# A nanobody against a Luteimonas CdiI domain

The target was a CdiI immunity protein domain-containing protein from Luteimonas, possibly a single domain of it.

Target sequence: MSDFPALRNFLSAYFHQDWAVEHDTPGAVVDYFVEGESALQVAQLRDEIARLLEQGLDEDELAGQVRDLGSEYDPSLDGGNYQEWLRDIEERLTA

Starting nanobody: EVQLVESGGGVVQPGGSLRLSCVASRIAVSSISIAWYRQTPGNQRDWLATIYRSGSTDYADSVKGRFTVSRDNAKNTVYLQMNSLRPEDTALYYCRDIMDGYWGQGTLVTVSS

Structure prediction before any mutation:
């Protein structure tokens, strides 16, 4: 049971196993999504990220959720965290 | 490629203040979100504060009320204003481009009497 269909589609389709072959950086992936999708799809993703972040999950819980939704990018491998990454995506989706 | 350079570290007495700078190159600082971290020997880097592209800010509980992050787009610089410094604030301080994971080389802050 997933309450995050737009986020699942985004993570699984854009941050898939080969995302780094297609794009230089995670920021480029987000830009590609914004350029290629409708305003409605962008707004749905933004709202779902906000709702996930409102749950107050810790980093282990967030990482598990994001991985289960299909992401192959892990911001923690270079010292970052999932909360700041998701929050920054949300910020980039806000016009 | 994007480069971030921290400066402004130094030696200060407890209760003092310092302002750290994070200067961005090859990207406008207004187009990225920047976080400040610090690290003591043998420990993981601790998140302190973030300024997002929008100008929204967020702070770790340990520094809330004492540290302020801000941005000056004309100087392509993010600042960390540190007030009421304590010996436990002694660390190497880093700025980081959140989305793309770039780190600066760090600037040392020492708080000692």
């Amino acid at each position: 049971m997933s309450d995050f269909p737009a986020l699942r589609n985004f993570l699984s389709a854009y941050f898939h196993q080969d995302w780094a072959v297609e794009h230089d950086t995670p920021g480029a992936v987000v830009d590609y999504f914004v350029e290629g999708e409708s305003a409605l799809q962008v707004a749905q993703l933004r709202d779902e990220i906000a709702r996930l972040l409102e749950q107050g999950l810790d980093e282990d819980e967030l990482a598990g959720q994001v991985r289960d939704l299909g992401s192959e990018y892990d911001p923690s491998l270079d010292g970052g965290n999932y909360q700041e990454w998701l929050r920054d995506i949300e910020e980039r989706l806000t016009a | 490629e994007v480069q971030l350079v921290e400066s402004g570290g130094g030696v200060v007495q407890p209760g003092g203040s310092l302002r750290l700078s994070c200067v961005a190159s090859r990207i406008a600082v207004s187009s990225i979100s920047i976080a400040w971290y610090r690290q003591t020997p043998g420990n993981q880097r601790d998140w302190l504060a973030t300024i997002y592209r929008s100008g929204s800010t967020d702070y770790a509980d340990s520094v809330k009320g004492r540290f302020t992050v801000s941005r000056d787009n004309a100087k392509n610089t993010v600042y960390l204003q540190m007030n009421s410094l304590r010996p436990e604030d002694t660390a190497l301080y880093y700025c980081r481009d959140i989305m793309d994971g770039y780190w600066g080389q760090g600037t040392l802050v020492t708080v000692s009497s």

The site was mostly helical and largely acidic. Target D78, E84, D88 and E91 lay alongside the basic R87 and R92, while target P26, V30, W85 and I89 formed a nonpolar patch.

Numbering runs sequentially along each chain, and residues belong to the binder unless attributed to the target. All structures and effects on binding described here were computed, and none was measured. Each mutant was built from the current lead, initially the starting nanobody, and compared with it.

## The CDR loops and the target's C-terminal helix

The first mutant combined Y to H at position 52, R to S at position 53 and D to E at position 100, and was predicted to bind far more weakly. Y52 had rested against target R87, D88 and E91, R53 against target R92, and D100 had hydrogen-bonded to target T25 and G27. The mutant could not be placed reliably, so its contacts were unknown.

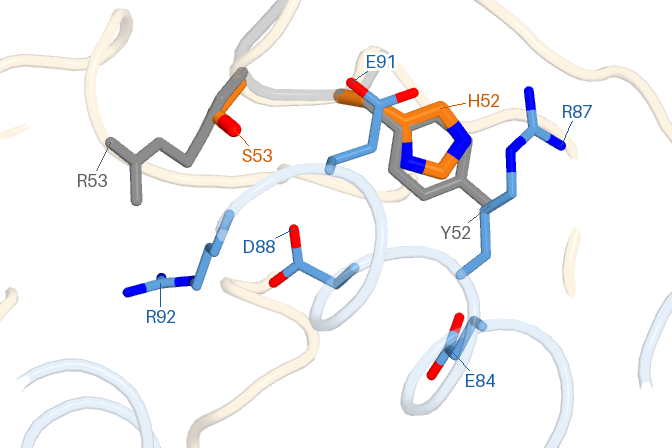
Y to H at position 52 and R to S at position 53 are overlaid on the earlier pose near target D88, E91 and R92, with old side chains gray, new ones orange and target residues blue. Each close-up shows one of several predicted models, with close polar atoms joined by dashes; the discussion ignores those that don't recur across predictions.

S to G at position 31 with Y to N at position 52 was predicted to destabilize the complex. Position 31 still only grazed target R92. N52 kept target E91 but lost R87 and D88, and M99 lost target W85. A small amide probably covered the helix less well than an aromatic ring.

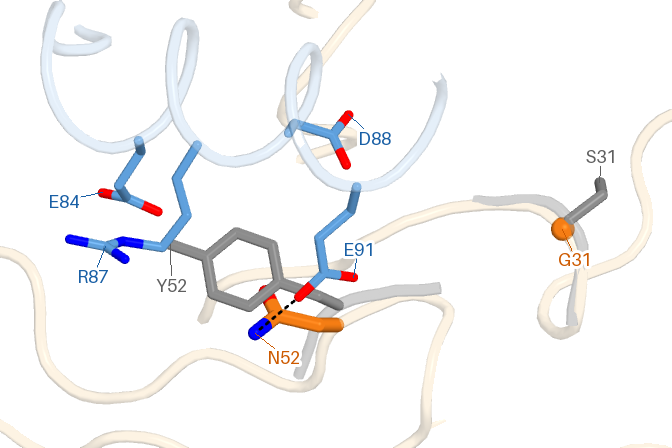
Y to N at position 52 and S to G at position 31 appear with target R87, D88 and E91.

With S to N at position 33, S to R at position 54 and S to Y at position 56, binding became much less likely, by the model. S33 and S54 had hydrogen-bonded to target D88 and E91, respectively. No dependable pose emerged, perhaps because the larger side chains crowded the helix.

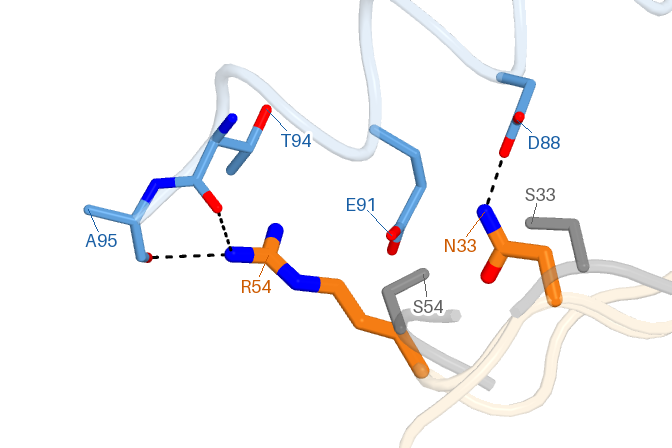
S to R at position 54 and S to N at position 33 appear with target D88 and E91.

I to M at position 32, Y to V at position 52 and G to L at position 101 were together predicted to be severely damaging. The nanobody sat differently: V52 met target E84 instead of the tyrosine's partners, L101 reached target D24, and M32 had no consistent contact.

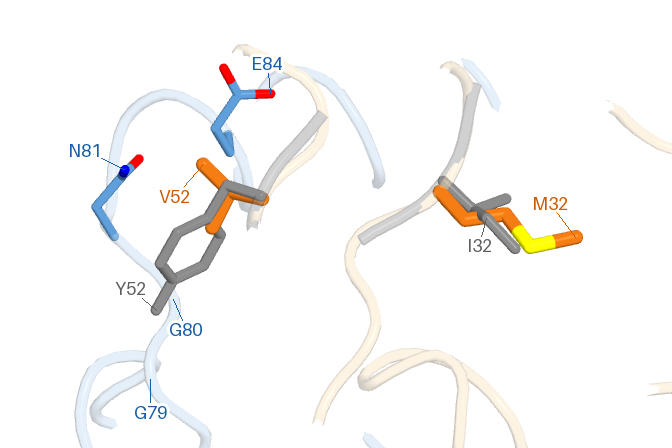
Y to V at position 52 and I to M at position 32 appear with target N81 and E84, the old binder overlaid on the new pose.

A large predicted destabilization followed S to K at position 33 with M to E at position 99. S33 had bonded to target D88, and M99 had covered the nonpolar patch. The new arrangement was uncertain, but burying a carboxylate there would probably be costly.

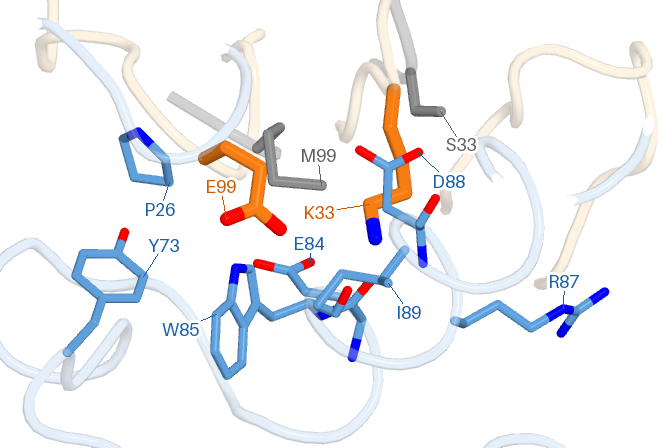
M to E at position 99 and S to K at position 33 are overlaid on the earlier pose near target W85, D88 and I89.

The mutant carrying I to V at position 32, I to M at position 34 and T to I at position 57 was predicted to bind more weakly. Position 32 lost a glancing contact with target R92, the other two had no steady partner, and R96 gained a hydrogen bond to the target's D78 backbone. These contacts did not explain the result.

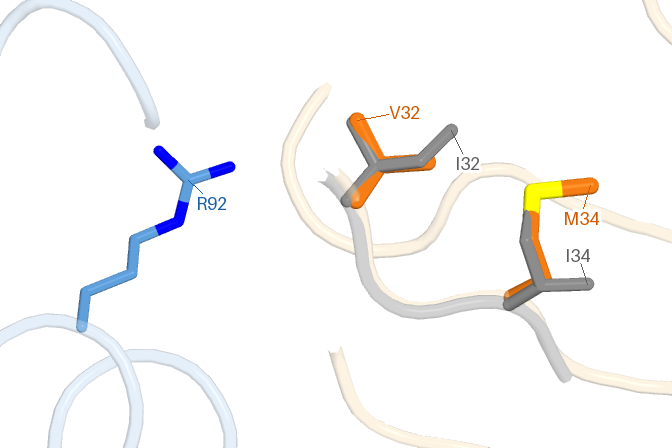
I to V at position 32 and I to M at position 34 appear with target R92.

T to Y at position 50, R to E at position 53 and D to H at position 100 made binding far less likely, by the model. An acid at 53 might have complemented target R92, but no reliable pose was found. Added bulk near target E84, or loss of D100's hydrogen bonds, may have outweighed any benefit.

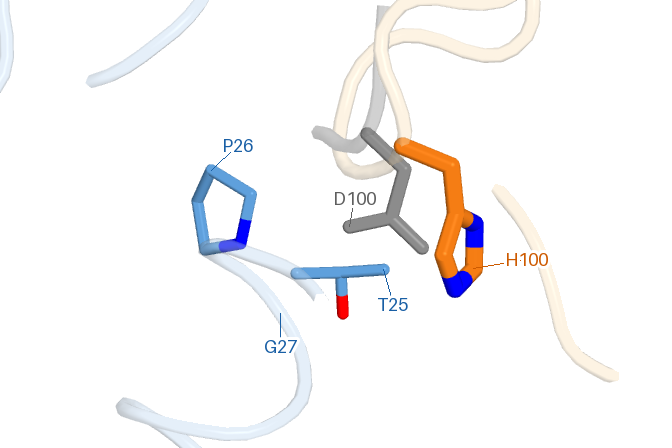
D to H at position 100 appears with target T25, P26 and G27.

Pairing I to T at position 32 with S to N at position 33 was predicted to be very damaging. As with the earlier N33 mutant, the placement was unresolved. Serine's compact hydroxyl may have suited target D88 better, although neither mutant isolated that substitution.

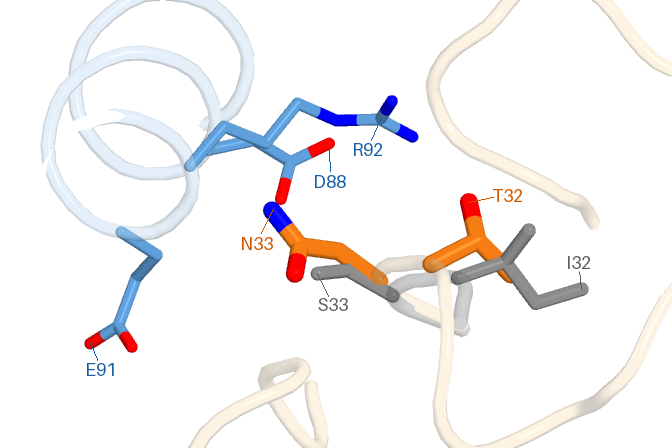
S to N at position 33 and I to T at position 32 are overlaid on the earlier pose near target D88 and R92.

## CDR3 and CDR2 around target E84 and R92

A to R at position 35, S to K at position 54 and I to N at position 98 were predicted to destabilize the complex greatly. A35 had skimmed target E84, I98 had lain against it, and S54 had bonded to target E91. Adding positive charges near these acids gave no credible pose, suggesting that fit mattered as well as charge.

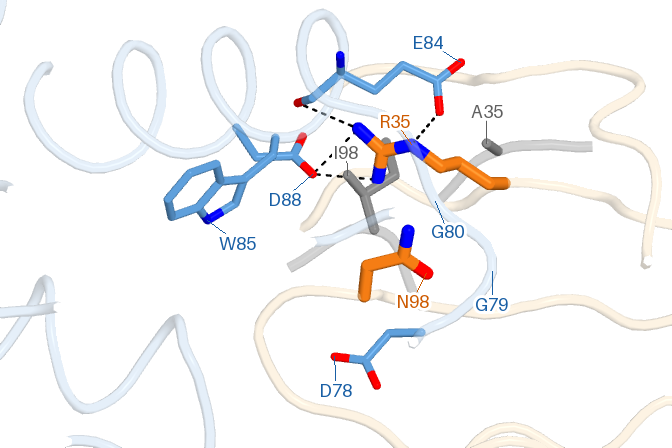
I to N at position 98 and A to R at position 35 appear with target D78, E84 and D88.

S to T at position 31 with R to F at position 96 was predicted to stabilize the complex, and this mutant became the current lead. T31 grazed target R92, as serine had. F96 lay against target G80, giving up arginine's salt bridges to target D78 and E84. Exposed salt bridges can contribute little, but the contacts did not clearly account for the gain.

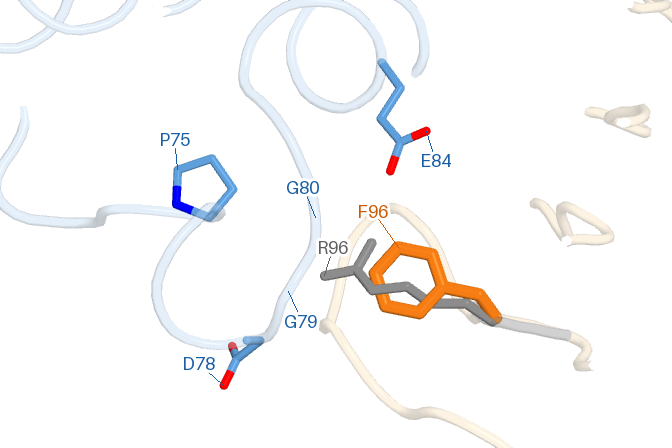
R to F at position 96 appears with target D78, G80 and E84.

Adding S to R at position 56 and I to V at position 98 was predicted to be advantageous, and both were carried forward. R56 leaned on target R87 despite their like charges. V98 touched target D88 as well as E84, and S54 gained a backbone hydrogen bond to target E91. The smaller valine may have let the helix settle closer.

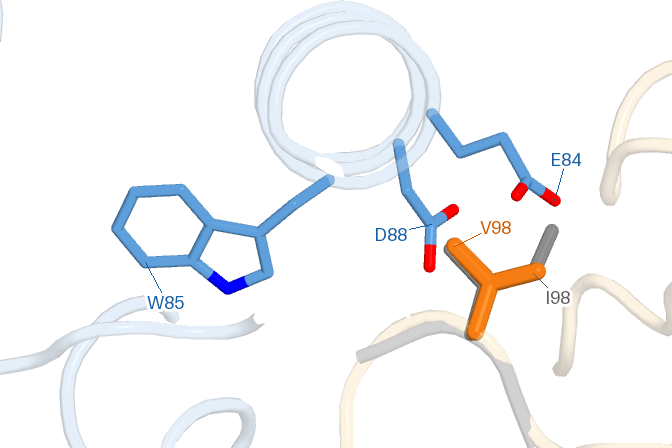
I to V at position 98 appears with target E84, W85 and D88.

The mutant with R to L at position 53, F to R at position 96 and Y to H at position 102 was predicted to bind more tightly and became the current lead. L53 lay against target E91 and R92, removing a positive charge from beside the latter. R96 recovered its salt bridges, while H102 had no steady partner. Since an earlier mutant had improved while losing those bridges, relief of repulsion at 53 was a plausible contributor.

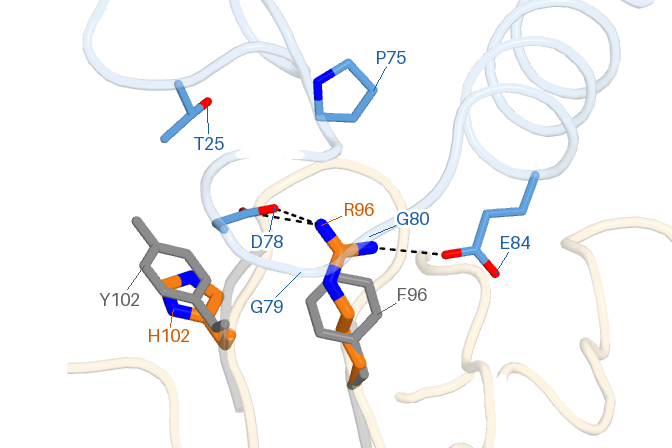
F to R at position 96 and Y to H at position 102 appear with target T25, D78 and E84.

Weaker binding was predicted for L to I at position 53 with V to I at position 98. I53 only brushed the helix, and I98 lost target D88. Target E84 also lost the hydrogen bonds from W47 and T50 and the contact with Y52 present in the current lead. Even similar aliphatic side chains apparently changed how the helix was seated.

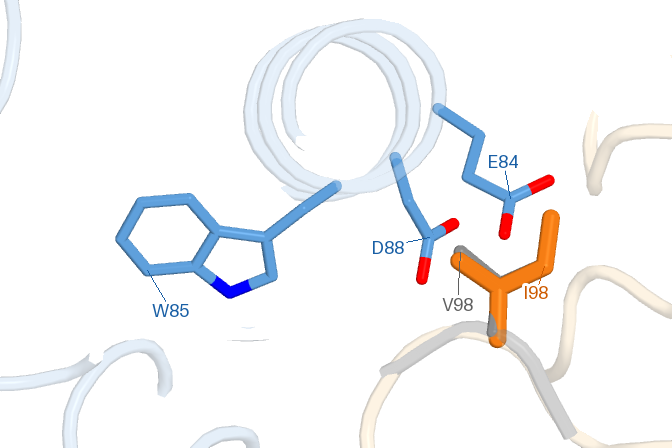
V to I at position 98 appears with target E84, W85 and D88.

T to S at position 31, L to Y at position 53 and D to L at position 100 were predicted to be highly damaging. Y53 hydrogen-bonded to the target backbone at E91 and R92, but L100 lost aspartate's bond to target G27, and S31 had no steady contact. The W47 bond to target E84, the S54 backbone bond to target E91 and the R96 bridge to target D78 also disappeared, probably outweighing the new bonds.

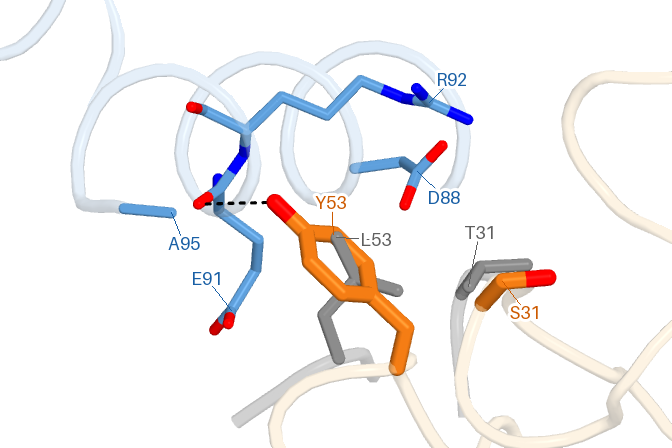
L to Y at position 53 and T to S at position 31 appear with target E91 and R92.

By the model, T to E at position 50, S to A at position 54 and R to L at position 96 left the nanobody much less likely to bind. The old side chains had bonded to target D78, E84 and E91. No trustworthy pose remained, and E50 may also have repelled target E84.

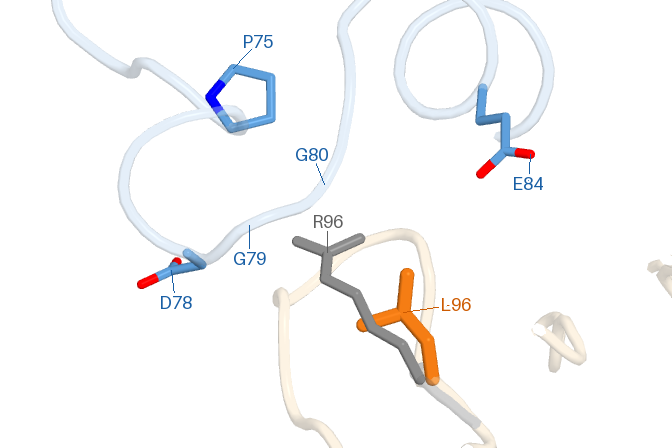
R to L at position 96 appears with target D78, G80 and E84.

## The nonpolar patch and the neighboring helix face

V to I at position 98 with M to F at position 99 was predicted to destabilize the complex strongly. I98 again lost target D88. F99 gained target D31 and a backbone hydrogen bond with target G27, but lost target P26, W85, D88 and I89, while D100 lost its bond to target G27. The rigid ring probably could not follow the surface as flexible methionine had.

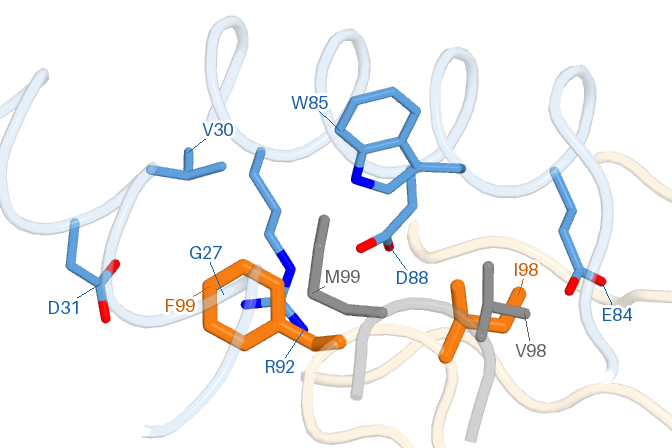
M to F at position 99 and V to I at position 98 appear with target G27, V30, D31 and W85.

Far weaker binding was predicted for R to W at position 56 with D to S at position 100. R56 had contacted target R87, and D100 had engaged target T25 and the G27 backbone. The mutant's placement was uncertain, but serine lacks the negative charge that often suits the start of a helix.

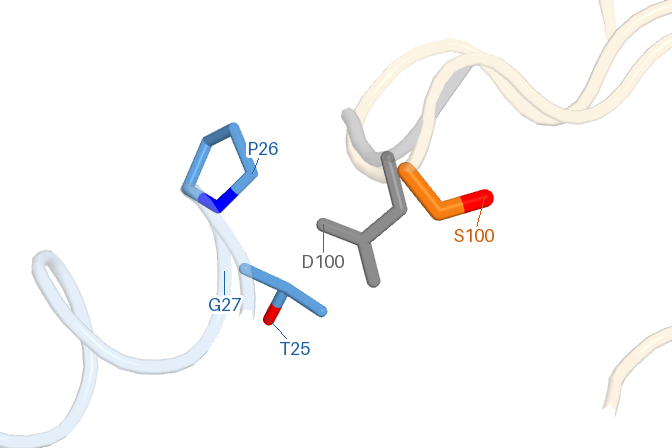
D to S at position 100 is overlaid on the earlier pose near target T25, P26 and G27.

I to V at position 32 with Y to E at position 52 was predicted to be severely damaging. V32 still grazed target R92. E52 lost target E84 and D88 and put an acid beside target E91, while R56 left target R87 to form a salt bridge with that same E91. Lost aromatic packing and charge repulsion were likely causes.

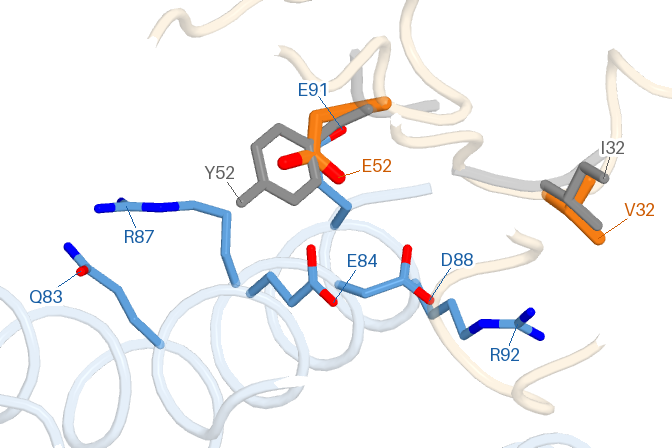
Y to E at position 52 and I to V at position 32 appear with target E84, R87, D88 and E91.

## The whole interface

The best design carried T31, L53, R56, V98 and H102, with arginine restored at position 96. It was predicted to bind far more tightly than the starting nanobody, and its interface was modelled with confidence.

Final sequence: EVQLVESGGGVVQPGGSLRLSCVASRIAVSTISIAWYRQTPGNQRDWLATIYLSGRTDYADSVKGRFTVSRDNAKNTVYLQMNSLRPEDTALYYCRDVMDGHWGQGTLVTVSS

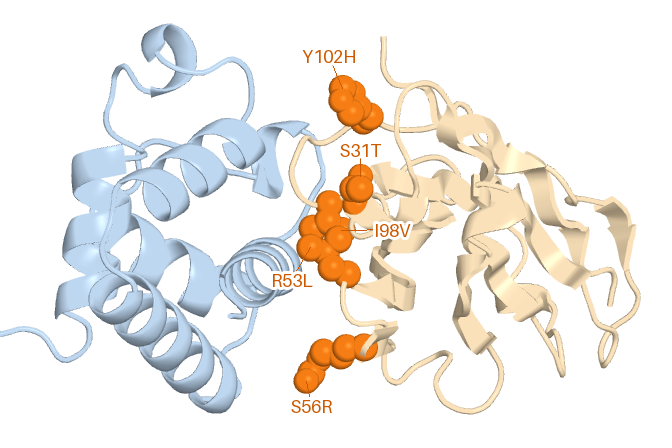
The final complex is shown with the target pale blue, the binder pale orange and side chains that differ from the start as orange spheres.

The predictions favored hydrogen-bond donors facing the target's acids: Y37, W47 and T50 at target E84, and the small S33 and S54 at target D88 and E91. W103 held the target's D78 backbone. R96 bridged target D78 and E84, although phenylalanine also served there in one lead.

For packing, they favored flexible M99 on the nonpolar patch, aromatic Y52 across the helix, compact V98, uncharged L53 beside target R92 and long R56 against target R87, with D100 at target T25 and G27. Most substitutions were tried only in combination, and none alone, so these preferences are inferences. The predictions argued against replacing Y52, M99 or D100, enlarging S33 or S54, and placing acids against the target's own.